# Nanobody substitutions against a Chlamydia aldolase

A helical glutamate, its carboxylate hydrogen-bonded to the nanobody's CDR2, marked the modelled binding site on the probable dihydroneopterin aldolase of Chlamydia pneumoniae. All structures and binding changes described here were computed, not measured.

Target sequence: MIAIERYQLIISKFRMWLFLGCSVEERHFKQPVLISVTFSYNEVPSACLSDKLSDACCYLEVTSLIEEIANTKPYALIEHLANELFDSLVISFGDKASKIDLEVEKERPPVPNLLNPIKFTISKELCPSPVLSA

Starting nanobody: EVKLVESGGGLVQPGGSLRLSCAASGRSVSDNAMGWYRQTPGKQRDLVAGIFKSGHTYYGDSVKGRFTISRDNTKNTVYLQMNSLKPEDTAVYYCAANERGSLIPHEIEYWGQGTQVTVSS

In silico complex, binder last:
């Protein structure tokens, strides 16, 4: 075996203002929520060779999907928001990547004395999809 | 300015079906997040189903598998096909539009007048 090359597309800390949480404050005021997605590839992605947008995970499409799902409803739990986002990302982009990692964080959670954001992460290794012939 | 006109409501027996229509004027339905909401007396409007600009759809847990939202850009109309109706589906149904893409109720820019759906036991 020769060395394995690793390829990633990383969307880091896409910031949204969302109703997220159970407290009275969180129900009435939007808070900053950061959403990060990493697409990992075990082989060179077609886009690296073709320079064609249709061969890539378009990060504008990814962030648009994130916005749509996050703006569906006021979510009570960070876990549920993350799960809805992750399921949608797998449906829309799962055939283009070997692994998807998602991180959702409350940048300023209303927890006294907590210095750092609260985070929830989902990571999934994906089975390769068959390539459909014409 | 967007104007929304709902139709298709009425009285139906449990297990029956209805198709609600929301005809839009002013702006294309594809330029908005579109939603169907329902309200019973004493409660706030709840999102039943949504269709985003991209075509991605959302369904509330109580209606998944029974209701289908769709849009027809040539008729500038959004539909809600409601199957296997239950008495708890009885409500006033509202069509809504938001150019900014959110389906959160207090962020909705445009509401229809509402159409009554009654599922008699």
């Amino acid at each position: 075996m020769i060395a394995i090359e690793r390829y990633q597309l990383i969307i880091s800390k896409f910031r949204m203002w969302l109703f997220l949480g159970c407290s009275v404050e969180e129900r009435h005021f939007k808070q900053p929520v950061l959403i990060s997605v990493t697409f990992s590839y075990n082989e060179v992605p077609s886009a690296c060779l073709s320079d064609k947008l249709s061969d890539a995970c378009c990060y504008l499409e990814v962030t648009s999907l994130i916005e749509e799902i996050a703006n569906t409803k006021p979510y009570a739990l960070i876990e549920h928001l993350a799960n809805e986002l992750f399921d949608s990302l797998v449906i829309s982009f799962g055939d283009k990547a070997s692994k998807i990692d998602l991180e959702v964080e409350k940048e300023r959670p209303p927890v006294p004395n907590l210095l750092n954001p609260i985070k929830f992460t989902i990571s999934k290794e994906l089975c390769p999809s068959p390539v459909l012939s014409a | 300015e967007v104007k929304l006109v709902e139709s298709g409501g009425g009285l139906v027996q449990p297990g029956g079906s209805l198709r609600l229509s929301c005809a839009a004027s002013g702006r294309s339905v594809s330029d908005n997040a579109m939603g169907w909401y329902r309200q019973t007396p004493g409660k706030q409007r709840d999102l039943v189903a949504g269709i985003f600009k991209s075509g991605h759809t959302y369904y509330g847990d109580s209606v998944k598998g029974r209701f289908t939202i769709s849009r027809d850009n040539t008729k500038n109309t959004v539909y809600l096909q409601m199957n296997s109706l239950k008495p708890e589906d009885t409500a006033v149904y509202y069509c809504a539009a938001n150019e900014r893409g959110s389906l959160i109720p207090h962020e909705i820019e445009y509401w229809g007048q509402g159409t009554q759906v009654t599922v008699s036991s």

Numbering ran sequentially along each chain, without an antibody scheme. In the starting design, the first reference, CDR2 lay against target Leu65, Glu68, Ile69 and Thr72. CDR3 met target Asn71 at the helix's end and the loop residues Phe19, Lys30, Lys73 and Pro74. Each mutant was built on the reference, the best design so far, and compared with it.

## S102L/I104M

S102L/I104M underperformed in silico and was dropped. In CDR3, Ser102 had only grazed target Asn71, while Ile104 rested against target Lys73 and Pro74. The mutant could not be placed reliably, so no contacts showed whether the bulkier leucine or the more flexible methionine was responsible.

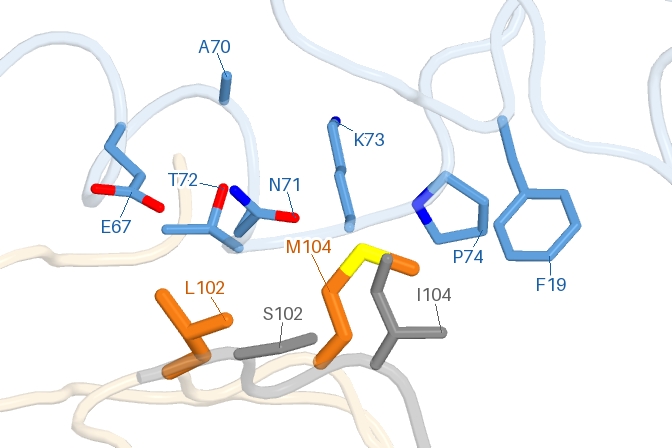
S102L/I104M near target Asn71, Lys73 and Pro74, with old side chains gray, new ones orange and target residues blue. Only one of the repeated predictions is pictured each time, with dashes for its possible hydrogen bonds; some don't hold up in repeat predictions, and the text doesn't count them.

## K53Y/I104V

K53Y/I104V was a poorer predicted binder, and the reference stood. Tyrosine removed a CDR2 positive charge that had brushed target Glu68, and valine shortened the CDR3 side chain lying on target Lys73 and Pro74. Either loss could have mattered, but the new binding geometry was uncertain.

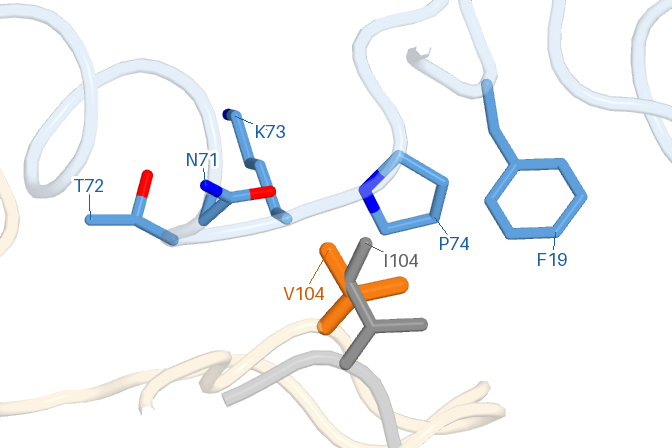
I104V beside target Asn71, Lys73 and Pro74.

## L103Q/E107F

L103Q/E107F was expected to reduce affinity greatly and was discarded. In CDR3, Leu103 had shared a backbone hydrogen bond with target Asn71, and Glu107 a salt bridge with target Lys30. Phenylalanine cannot form that charge pair, a plausible cost, although no dependable pose emerged and glutamine may also have contributed.

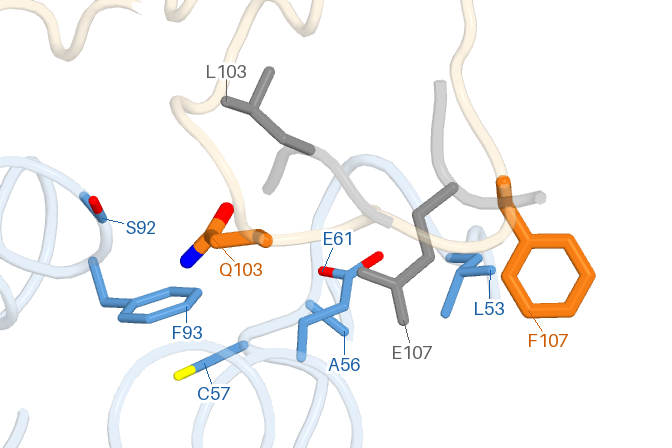
L103Q/E107F with the old binder laid onto the new pose, near target Leu53, Glu61 and Phe93.

## H56N/I104M

H56N/I104M outperformed the start in silico and became the reference. In CDR2, His56 had leaned on target Leu65 and Ile69; Asn56 kept the Leu65 contact and hydrogen-bonded to target Glu68, a natural partner for an amide. Binder Met104 touched target Asn71 and Lys73, where isoleucine had touched Lys73 and Pro74.

The framework also engaged: its Lys64 formed a salt bridge with target Glu84, and its Asp61 hydrogen-bonded to target His80 while sitting near the like-charged Glu84. Binder Phe52, Leu103 and His106 lost their respective contacts with target Thr72, Asn71 and Phe19. Neither substitution could be credited alone.

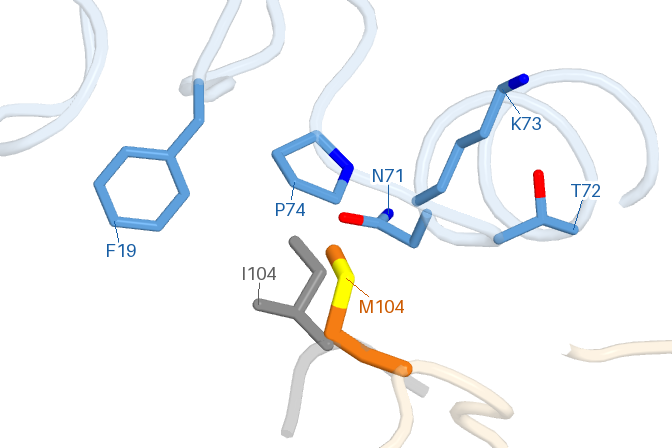
I104M among target Asn71, Lys73 and Pro74.

## N56Y/Y58H

With N56Y/Y58H, the nanobody became a far poorer predicted binder, so neither substitution was kept. Binder Asn56 had bonded to target Glu68, and binder Tyr58 had covered target Ile69 and Thr72. A large ring at 56 may have crowded the helix while histidine offered less packing surface, but the mutant's placement was unresolved.

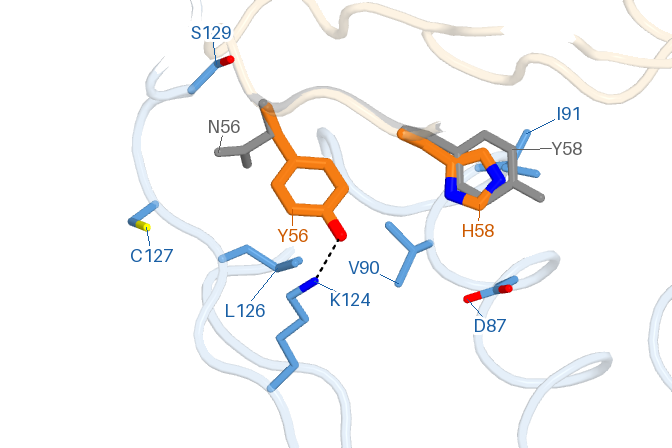
N56Y/Y58H with the old binder superimposed on the new pose, near target Asp87, Val90 and Ile91.

## V29I/H106F

V29I/H106F left predicted binding essentially unchanged and was not carried forward. Neither valine nor isoleucine at CDR1 position 29 consistently reached the target. In CDR3, Phe106 made an aromatic contact with target Phe19, where His106 had lacked a stable partner. Binder Tyr58 also reached target Glu84 and binder Leu103 regained its bond to target Asn71, while framework Asp61 lost target His80. The added contacts brought no clear net benefit.

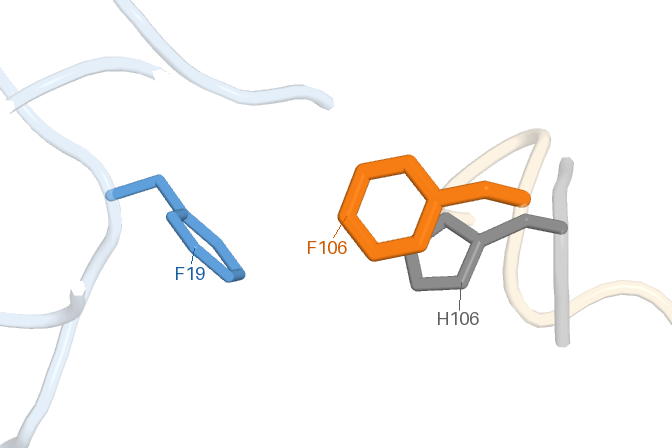
H106F beside target Phe19.

## N56Y/M104F

N56Y/M104F underperformed severely in silico and was set aside. Aromatic rings replaced binder Asn56, which had met target Leu65 and Glu68, and binder Met104, which had met target Asn71 and Lys73. No trustworthy complex resulted. Both Tyr56 mutants had now fared badly, suggesting limited room there, though each carried another substitution.

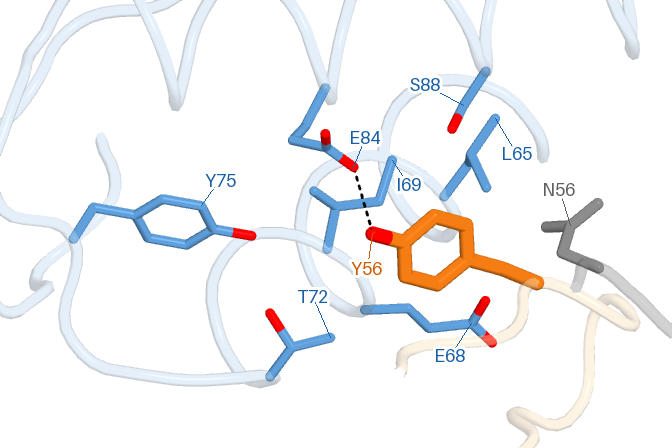
N56Y near target Leu65, Glu68 and Ile69.

## F52N/M104S

F52N/M104S was expected to reduce affinity sharply, leaving the reference in place. CDR2 Phe52 had pressed against target Glu68, and CDR3 Met104 against target Asn71 and Lys73. Small polar replacements probably gave up packing in both loops, although the structure was too uncertain to confirm this.

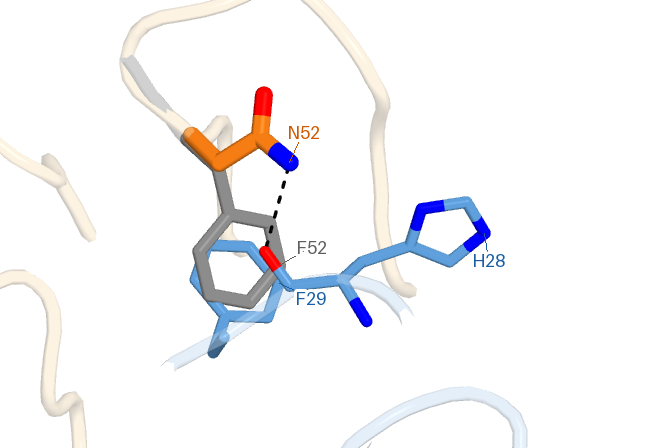
F52N with the old binder overlaid on the new pose, near target His28 and Phe29.

## S102L/H106F

S102L/H106F was a better predicted binder and took over as the reference. Where binder Ser102 had skimmed target Asn71, leucine spread across target Glu67, Glu68 and Asn71, presumably using the carbon portions of those polar side chains. Binder Phe106 again met target Phe19, which histidine had not steadily reached. The neutral V29I/H106F result pointed toward a contribution from leucine, but S102L had also appeared in an underperforming pair, so any benefit seemed to depend on context.

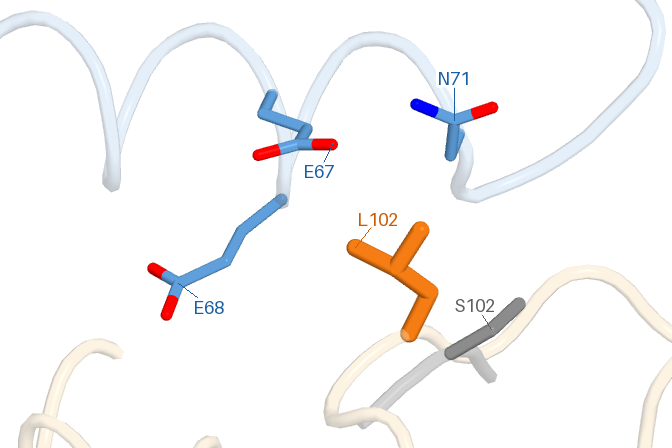
S102L alongside target Glu67, Glu68 and Asn71.

## S54K/L102K

In silico, S54K/L102K underperformed by a wide margin and was rejected. CDR2 Ser54 had hydrogen-bonded to target Glu68, and CDR3 Leu102 had lain over the same acidic stretch. Lysines might seem suited to those glutamates, yet no convincing pose formed. Their length may have disrupted a close fit that charge attraction could not restore.

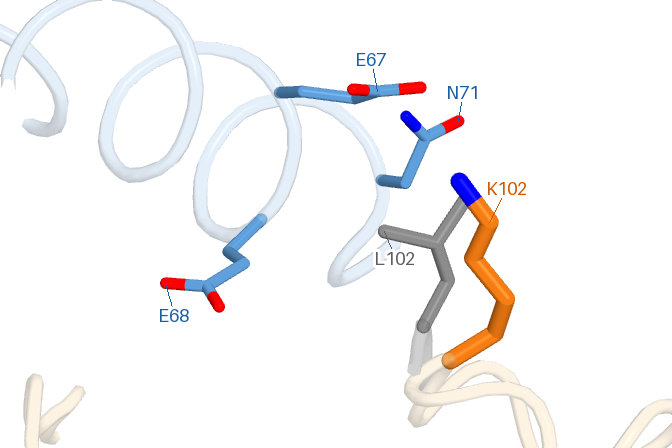
L102K near target Glu67, Glu68 and Asn71.

## S54K/M104S

S54K/M104S gave a much poorer predicted binder and was not retained. It removed the binder hydroxyl facing target Glu68 and the methionine that covered target Asn71, Lys73 and Pro74. Serine could in principle have preserved that methionine's backbone bond to Asn71, but little of its packing. The mutant's own contacts could not be assigned.

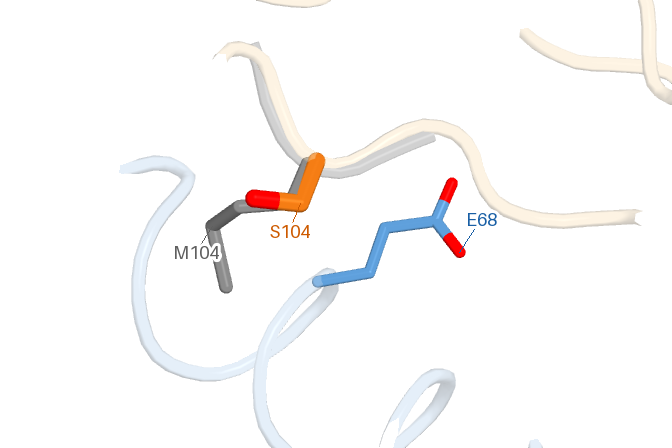
M104S with the old binder laid onto the new pose, near target Glu68.

## N56I/M104Y

A large reduction in affinity was predicted for N56I/M104Y, and the reference held. Isoleucine lacked the amide with which binder Asn56 could bond to target Glu68. Tyrosine put a rigid ring where binder Met104 had fitted against target Asn71, Lys73 and Pro74. Without a reliable pose, lost polarity and excess bulk both remained possible explanations.

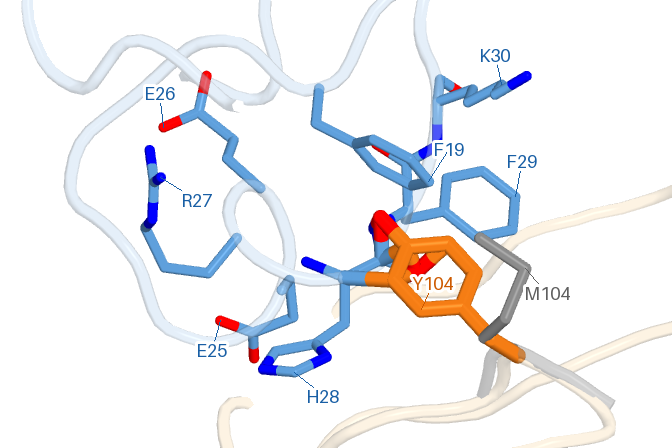
M104Y with the old binder superimposed on the new pose, near target Phe19, His28 and Lys30.

## L102S/M104I

L102S/M104I slightly outperformed the reference in silico and replaced it, restoring two starting residues. Binder Ser102 gave up leucine's packing and only grazed target Asn71. Binder Ile104 kept methionine's packing partners and its backbone bond to Asn71. Binder Leu103 regained its own backbone bond to that residue, while framework Asp61 lost target His80. The branched isoleucine may have steadied the loop, though its effect was not isolated.

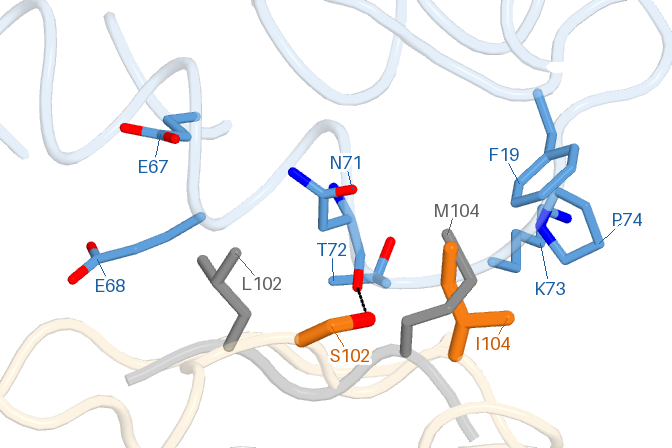
L102S/M104I near target Glu68, Asn71, Lys73 and Pro74.

## N56T/I104M

N56T/I104M was a far poorer predicted binder and was dropped. Like asparagine, binder Thr56 touched target Leu65 and hydrogen-bonded to target Glu68. Binder Met104 kept target Asn71 and Lys73 but exchanged Pro74 for Phe19, which binder Phe106 no longer contacted. Framework Lys64 lost a salt bridge to target Asp87, and binder Phe52 gained target Thr72. Methionine may have competed with Phe106, but these modest shifts did not readily explain so large a decline.

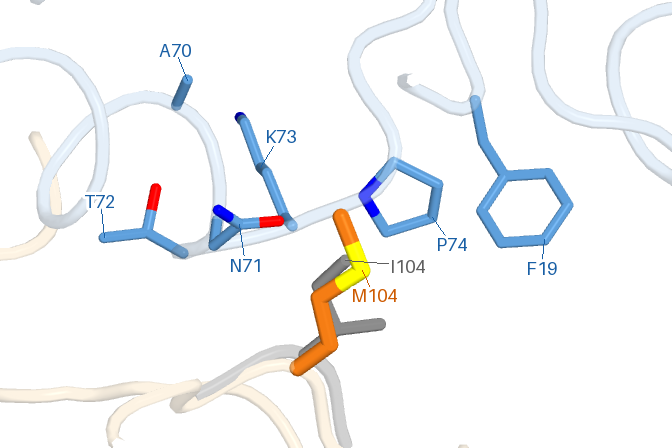
I104M near target Phe19, Asn71 and Lys73.

## The resulting design: H56N/H106F

The best design came from the L102S/M104I mutant and differed from the start only by H56N/H106F. It was a far better predicted binder than the start, with an interface modelled at moderate confidence.

Final nanobody: EVKLVESGGGLVQPGGSLRLSCAASGRSVSDNAMGWYRQTPGKQRDLVAGIFKSGNTYYGDSVKGRFTISRDNTKNTVYLQMNSLKPEDTAVYYCAANERGSLIPFEIEYWGQGTQVTVSS

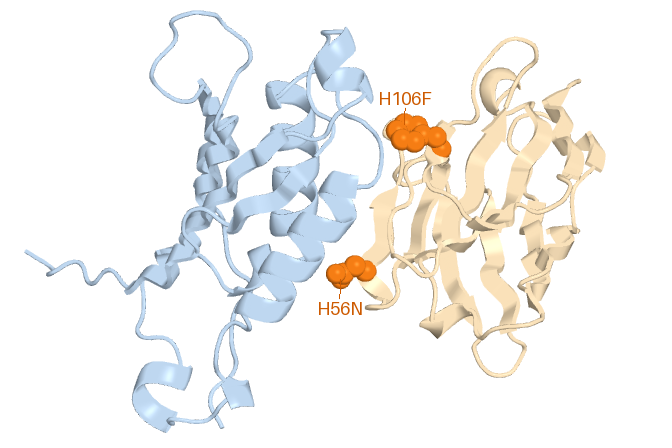
The whole final complex, with the target pale blue, the binder pale orange and the H56N/H106F side chains as orange spheres.

## What the predictions favored

Because substitutions came in pairs, these preferences were inferences. In CDR2, the predictions favored compact hydrogen-bond donors, Ser54 and Asn56, facing target Glu68, with aromatic Phe52 against that glutamate and Tyr58 over target Ile69 and Thr72. In CDR3, they favored backbone bonds from positions 103 and 104 to target Asn71, an aliphatic Ile104 against target Lys73 and Pro74, aromatic Phe106 on target Phe19, and acidic Glu107 opposite target Lys30. In the framework, Leu47 covered target Thr72, and Lys64 paired with target Glu84 and Asp87.

Binder position 102 accommodated serine or leucine, and methionine at 104 depended on context. The predictions disfavored mutants carrying lysine at 54 or 102; tyrosine, isoleucine or threonine at 56; or small or aromatic residues at 104, along with those that gave up Phe52, Tyr58 or the Leu103 and Glu107 pair.